Nanobody variants against a cyanobacterial DUF4325 protein

The starting design is a 122-residue nanobody directed at a DUF4325 domain-containing protein from Cyanophyceae. Nothing here is measured; every structure and outcome is computed.

Target sequence: MSFLTSLPPTAEDTMAIVVTEVIGHNLCIASEDGEKVCDRITAAFNSGKKVMLSFRDTQEVTSAFLADAIGHLYALFPDEQIEENLTVVDIEPRDAADLKSTIHWVKEYLKDPQRFKSAAQEAFGEDYE

Starting design: QWQLVESGGGLVQAGGSLRLSCTASGFTISPDVMGWYRQTAGNEREWVAAILFDGDLKYADSVKGRFTISRDNAKNTVYLQMNSLKPEDTAVYYCAAIYIRLGGRFRFNDYWGQGTPVTVSS

Predicted structure:
Amino acid sequence: MSFLTSLPPTAEDTMAIVVTEVIGHNLCIASEDGEKVCDRITAAFNSGKKVMLSFRDTQEVTSAFLADAIGHLYALFPDEQIEENLTVVDIEPRDAADLKSTIHWVKEYLKDPQRFKSAAQEAFGEDYE
Amino acid sequence: QWQLVESGGGLVQAGGSLRLSCTASGFTISPDVMGWYRQTAGNEREWVAAILFDGDLKYADSVKGRFTISRDNAKNTVYLQMNSLKPEDTAVYYCAAIYIRLGGRFRFNDYWGQGTPVTVSS
């Protein structure tokens, strides 16, 4: 029948990571839980593996969590490495849209992080302390 | 006890214009991004336009040349001027305030208004 000659590498090169198993529960809210997920993906990438990250059985997913879990990878790895080696599965459409939006703004921030810090300081004159 | 209060939505005929307003209060530090998202029927919320803290303006391709975002710092208000409106612009428009900070680890927070409906009739 039909064949897909461009299929991805074998499963041995891909690590399956389940968000709820990494964080130990199904509420993807806390930044610390996002960091745990990011650390697991980072370890897999540093070991030369691709990652399939599953959101199965998650109940609540915040943009803050998504930024720490996935967005932060863009501070650590080139865009193409992430996009070629990370596959997100079992994610609800709303959460996928939030992830897309979060990544967009993280990338904008990373283009010039200093302009954000400098502009905020100039506008408030350190009165937020 | 922050607030984001949208106004200016309504019914307008295709080709018409609307101006949305979002007044922010109770934020002690100015957001890194103030902007507008919209949610059309049957779709997820999508980014439309944004103004960064340094004044840089960003637009989604679907609205470039038709929509203009601006800010009045004296009133803590961000505006979205929507011109040449099309029926596909029909959506609930949300004001968003976004903070992006790195304090040891990446920190991201977003805050949302209640939404203001816009209907563009053909």

Numbering runs sequentially along each chain, without an antibody scheme. The nanobody sits on a mostly helical surface, with its V33, W47, A50, L52, I98 and I100 gathered around target W105. Framework Y37 hydrogen-bonds to target S101 and W105. In CDR2, D54 and D56 form salt bridges with target R115, while CDR3 stretches from target Y109 across H72 to S63. Each round starts from the running best, and mutations carry forward only when they improve on it.

Round 1 changes D to P at position 110 in CDR3, where the aspartate hydrogen-bonds to target S63. Predicted binding is far worse than that of the starting design. No reliable pose emerges. Proline cannot make that side-chain bond and may also distort the base of the loop.

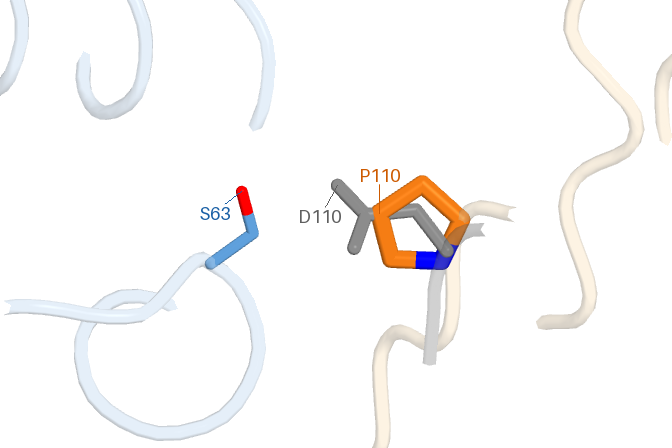
D to P at position 110 beside target S63, with the old side chain gray, the new one orange and the target blue. The close-ups each come from a single predicted structure, whose polar contacts are dashed; only those that persist from model to model count as bonds in the text.

Round 2 changes V to D at position 33 in CDR1, where the valine rests against target W105. The variant shows a large loss in computed affinity. Its placement is uncertain, but burying a carboxylate beside an indole ring is probably costly.

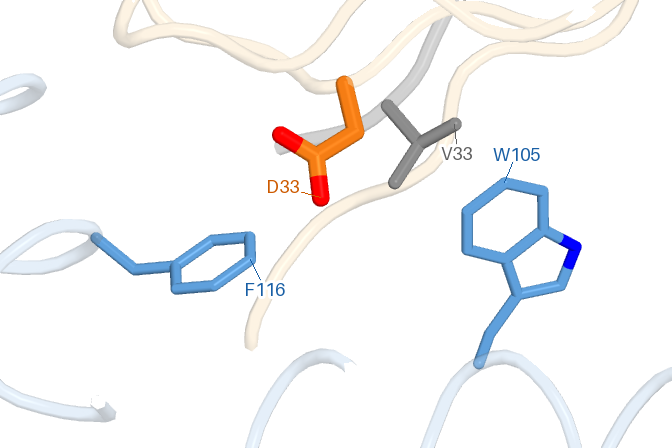
V to D at position 33, laid onto the earlier pose, with target W105 and F116.

Round 3 changes F to I at position 106 in CDR3, whose ring touches target H72, V106 and Y109. The variant is modelled as an improved binder and becomes the running best. The isoleucine meets target V106 and L110, and its compact, branched shape may suit this aliphatic patch. Elsewhere, binder K58 settles against target W105 and away from the like charge of R115.

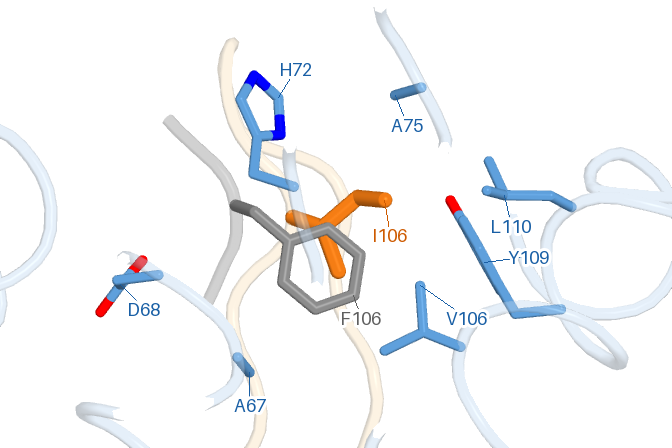
F to I at position 106, with target H72, V106, Y109 and L110.

Round 4 changes L to F at position 52 in CDR2 and I to P at position 98 in CDR3. Both original residues contact target W105. The binder is predicted to hold on far more loosely than the running best does, and it has no dependable pose. Crowding by the ring or backbone strain from proline could each be responsible.

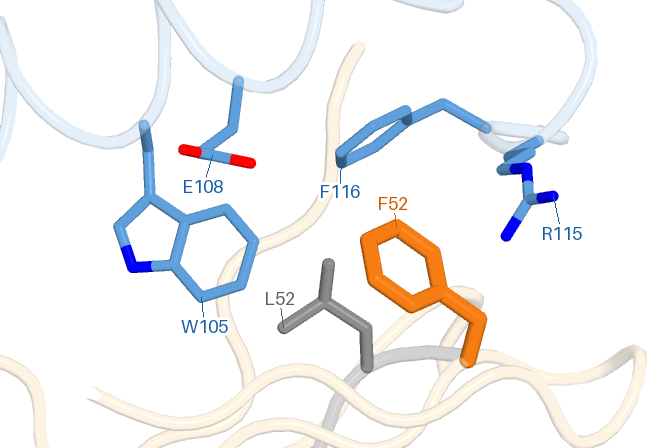
L to F at position 52, with target W105, E108, R115 and F116.

Round 5 changes K to N at position 58 in CDR2 and R to I at position 101 in CDR3. The lysine touches target W105 and pairs with E108, near the like charge of K111; the arginine only grazes target A120 and Y128. Expected binding is far worse than that of the running best. N58 keeps the tryptophan contact without the salt bridge, and I101 finds no steady partner. Binder I100 loses target W105, while binder F108 trades target S63 for W105. Neither mutation can be singled out as the cause.

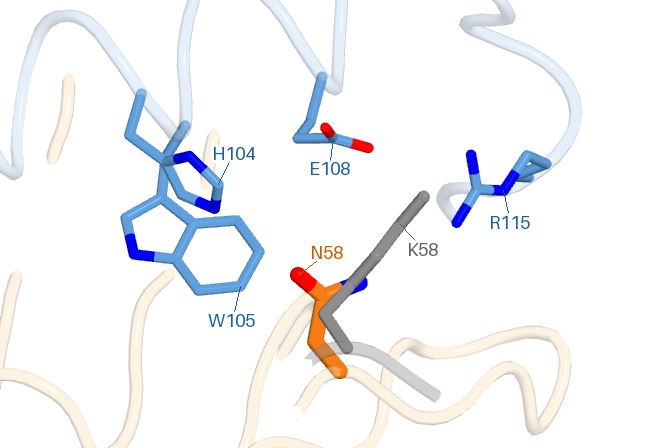
K to N at position 58, with target H104, W105, E108 and R115.

Round 6 changes I to V at position 100 and L to I at position 102, both in CDR3. The original residues lie against target Y109, and I100 also reaches target W105. Computed affinity falls sharply. With no trustworthy pose the cause is unclear, though this stretch may need an exact shape as well as hydrophobicity.

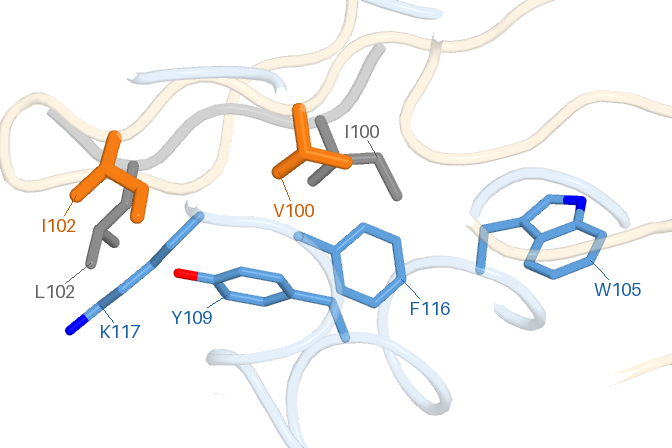
I to V at position 100 and L to I at position 102, with target W105, Y109 and F116.

Round 7 changes F to G at position 53 in CDR2, where the ring leans on target A119. The variant is predicted to be a much improved binder and becomes the running best, retaining I106. The backbones of G53 and D54 now hydrogen-bond to the backbone of target R115. Binder L52 gains contact with that arginine, and binder V33 with target F116. Glycine's small size and flexibility probably let the turn close against this part of the target.

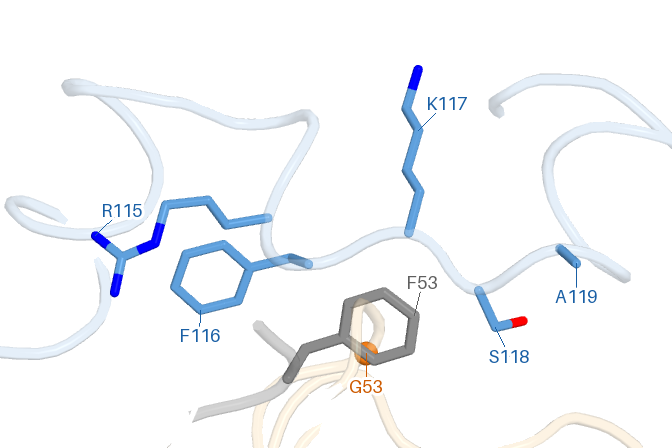
F to G at position 53, with target R115 through A119.

Round 8 changes I to R at position 106. The isoleucine nestles among target H72, V106 and L110, with its backbone hydrogen-bonded to H72. The modelled binder holds on far more loosely than the running best does. The pose moves, leaving the arginine merely brushing target E129. A long, charged side chain likely fits this nonpolar patch poorly.

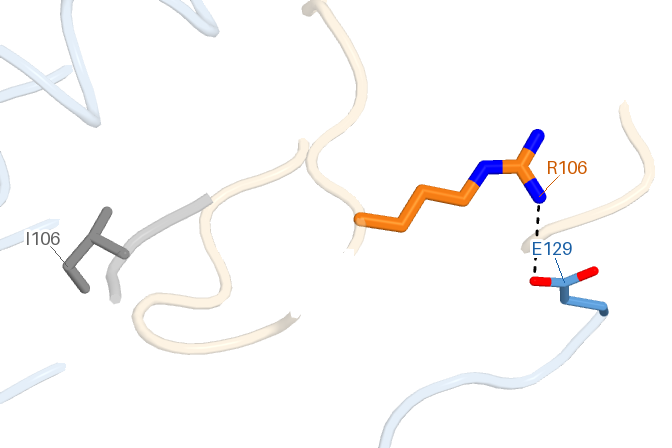
I to R at position 106 near target E129, with the old binder laid onto the new pose.

Round 9 changes I to L at position 100, which touches target W105, Y109 and F116. Predicted binding is worse than that of the running best. Leucine keeps the tyrosine and phenylalanine but loses the tryptophan. Since the side chains are isomers, the position of the branch probably matters.

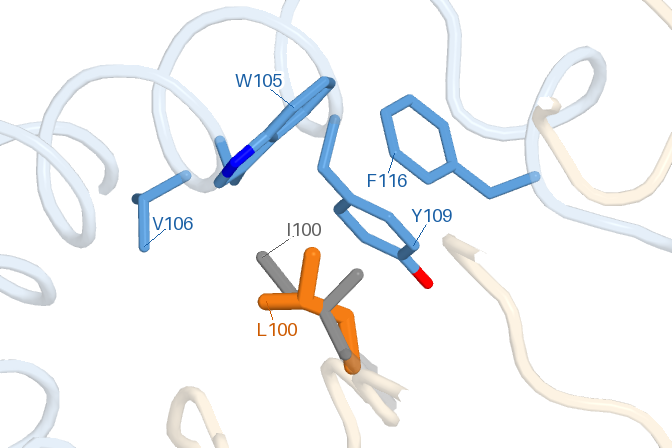
I to L at position 100, with target W105, V106, Y109 and F116.

Round 10 changes I to W at position 100, in that same aromatic cluster, and L to F at position 102, whose backbone hydrogen-bonds to target Y109. The result is a large loss in predicted affinity. W100 keeps the cluster and adds target V106 and a backbone bond to Y128, while F102 lies against target Y109 and Y128. However, binder E44 loses target P93 and A97, and binder I106 loses its packing with target H72. The added bulk may pry other parts of the interface apart.

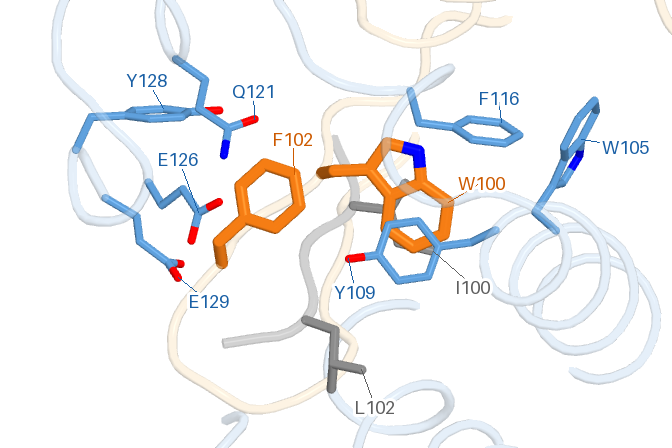
I to W at position 100 and L to F at position 102, with target W105, Y109, F116 and Y128.

Round 11 changes R to H at position 101, where the arginine now lies along target E126 and Y128. The variant is modelled as roughly equivalent to the running best, which stays in place. Histidine only skims target Y109, suggesting that the arginine's contacts with the target's tail contribute little.

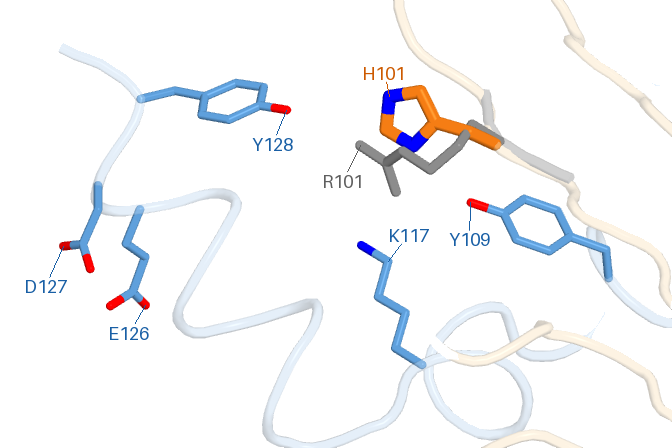
R to H at position 101, with target Y109, E126 and Y128.

Round 12 changes S to D at position 30 in CDR1, which lightly touches target S118 and Q121. The binder is expected to hold on much more loosely than the running best does. The aspartate still grazes S118, but binder L52 and G53 lose their packing and backbone bond, respectively, with target R115. The new charge may act indirectly by unsettling neighboring CDR2.

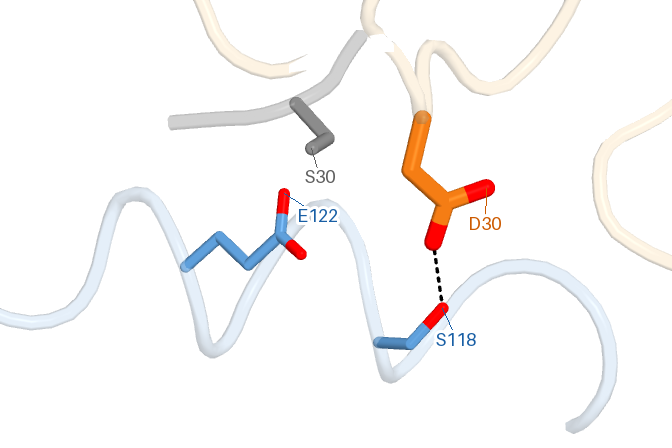
S to D at position 30, with target S118 and E122.

Round 13 changes F to I at position 108 in CDR3, whose ring covers target S63, A67 and T102. Computed binding is far worse than that of the running best. Isoleucine no longer reaches S63, and binder I106 loses its packing with target H72. The broad ring probably spans this surface and braces the loop better.

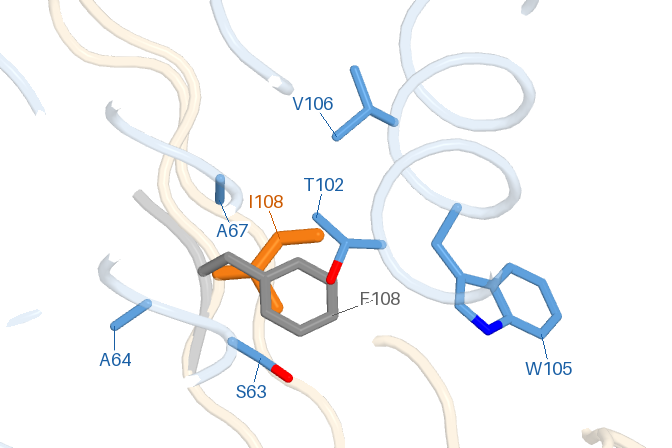
F to I at position 108, with target S63, A67 and T102.

Round 14 changes I to S at position 106, the residue seated against target H72, V106 and L110. Predicted affinity drops steeply. The binder shifts, the serine makes only glancing contact with target S31 and D68, and binder R105 loses contacts with target E35, D68 and H72. A small polar residue seems unable to anchor this part of CDR3.

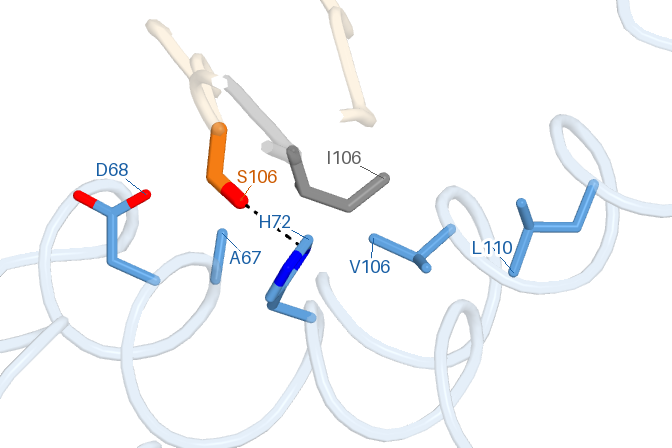
I to S at position 106, with target D68, H72, V106 and L110.

Round 15 changes D to I at position 32 in CDR1, where the aspartate touches target F116 and hydrogen-bonds to Q121. The variant is modelled as a severely compromised binder, with no reliable placement. Isoleucine cannot supply that hydrogen bond, and its branching may also fit poorly.

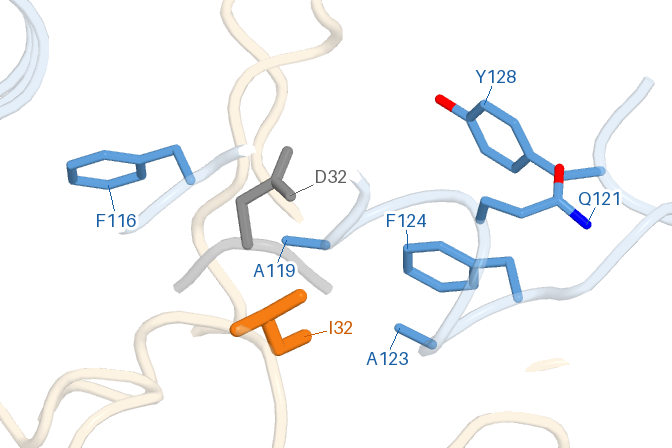
D to I at position 32, with target F116, A119 and Q121.

Round 16 changes G to E at position 53 and I to W at position 100. The glycine bonds to the backbone of target R115, and the isoleucine contacts target W105, Y109 and F116. The predicted hold is far looser than that of the running best, and the pose is unresolved. Either larger side chain could obstruct a close fit.

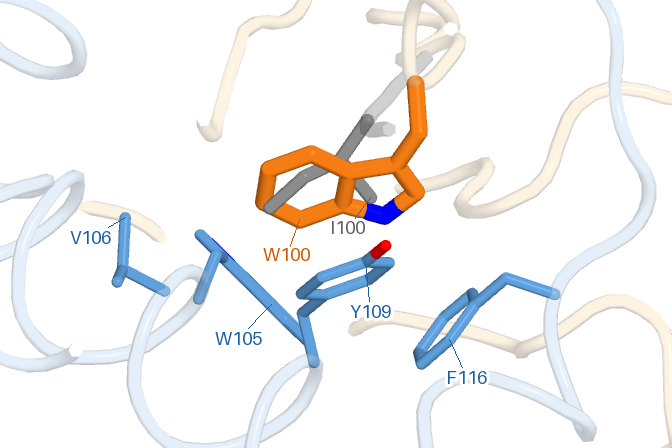
I to W at position 100, with target W105, V106, Y109 and F116.

Round 17 changes G to D at position 53 and L to I at position 102, whose backbones bond to target R115 and Y109, respectively. Modelled binding is far worse than that of the running best. The pose shifts, D53 has no lasting contact, and binder D54 loses its backbone bond to target R115. I102 touches target Y109 without the hydrogen bond. Disruption of the CDR2 turn is a plausible cause, though the two mutations are not separated.

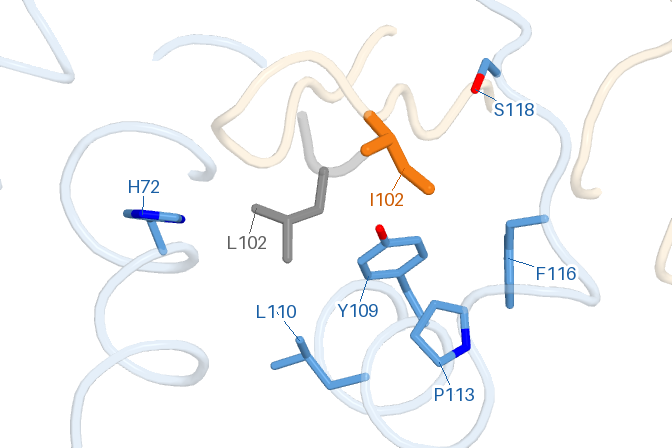
L to I at position 102, with target Y109, L110, P113 and F116.

Round 18 changes K to L at position 58 and G to V at position 103 in CDR3. The lysine pairs with target E108 but sits near positively charged R115; the glycine has no steady contact. The variant shows a gain in predicted affinity and becomes the running best. Binder L58 and I98 both come against target W105, while V103 finds no regular partner. Added nonpolar packing and less repulsion may outweigh the lost salt bridge, although the valine could also help by shaping CDR3.

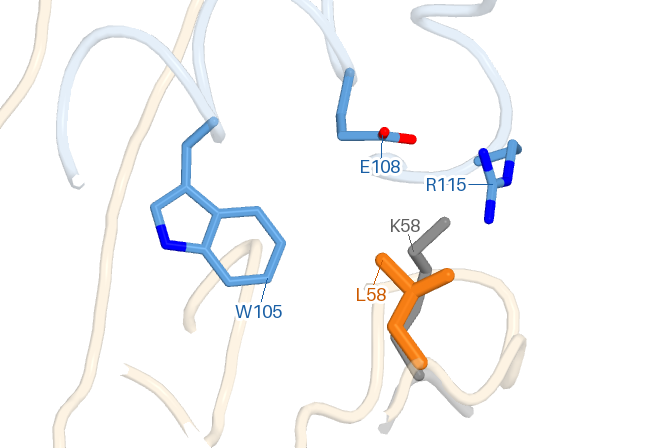
K to L at position 58, with target W105, E108 and R115.

The overall best design carries G53, L58, V103 and I106. It has a confidently modelled interface and is predicted to bind far better than the start.

Final design: QWQLVESGGGLVQAGGSLRLSCTASGFTISPDVMGWYRQTAGNEREWVAAILGDGDLLYADSVKGRFTISRDNAKNTVYLQMNSLKPEDTAVYYCAAIYIRLVGRIRFNDYWGQGTPVTVSS

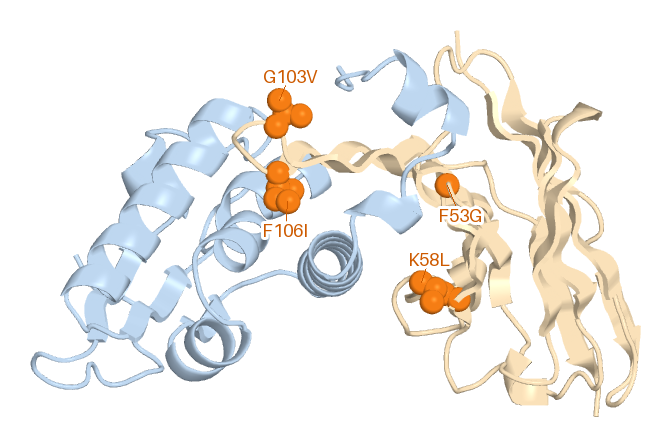
The final complex, with the target pale blue, the binder pale orange and side chains that differ from the start as orange spheres.

The predictions favor a snug nonpolar enclosure for target W105, built from binder V33, W47, A50, L52, L58, I98 and F108. In CDR3, they prefer isoleucine at 100 beside target Y109 and F116, isoleucine at 106 against target H72, V106 and L110, and phenylalanine at 108. In CDR2, they favor glycine at 53, which appears to permit backbone pairing with target R115. Polar contacts complete the site: binder Y37 with target S101, binder D56 with target R115, binder R105 with target D68, and binder D110 with target S63. Binder position 101 accepts arginine or histidine.

The predictions disfavor aspartate at binder positions 30 and 33, isoleucine at 32 and 108, leucine at 100, charged or small polar residues at 106, and proline at 110. Acidic residues at 53, proline at 98 and large rings at 52, 100 or 102 also look unfavorable, though they appear only in paired mutations. Close fit seems to count for more on this target than added bulk.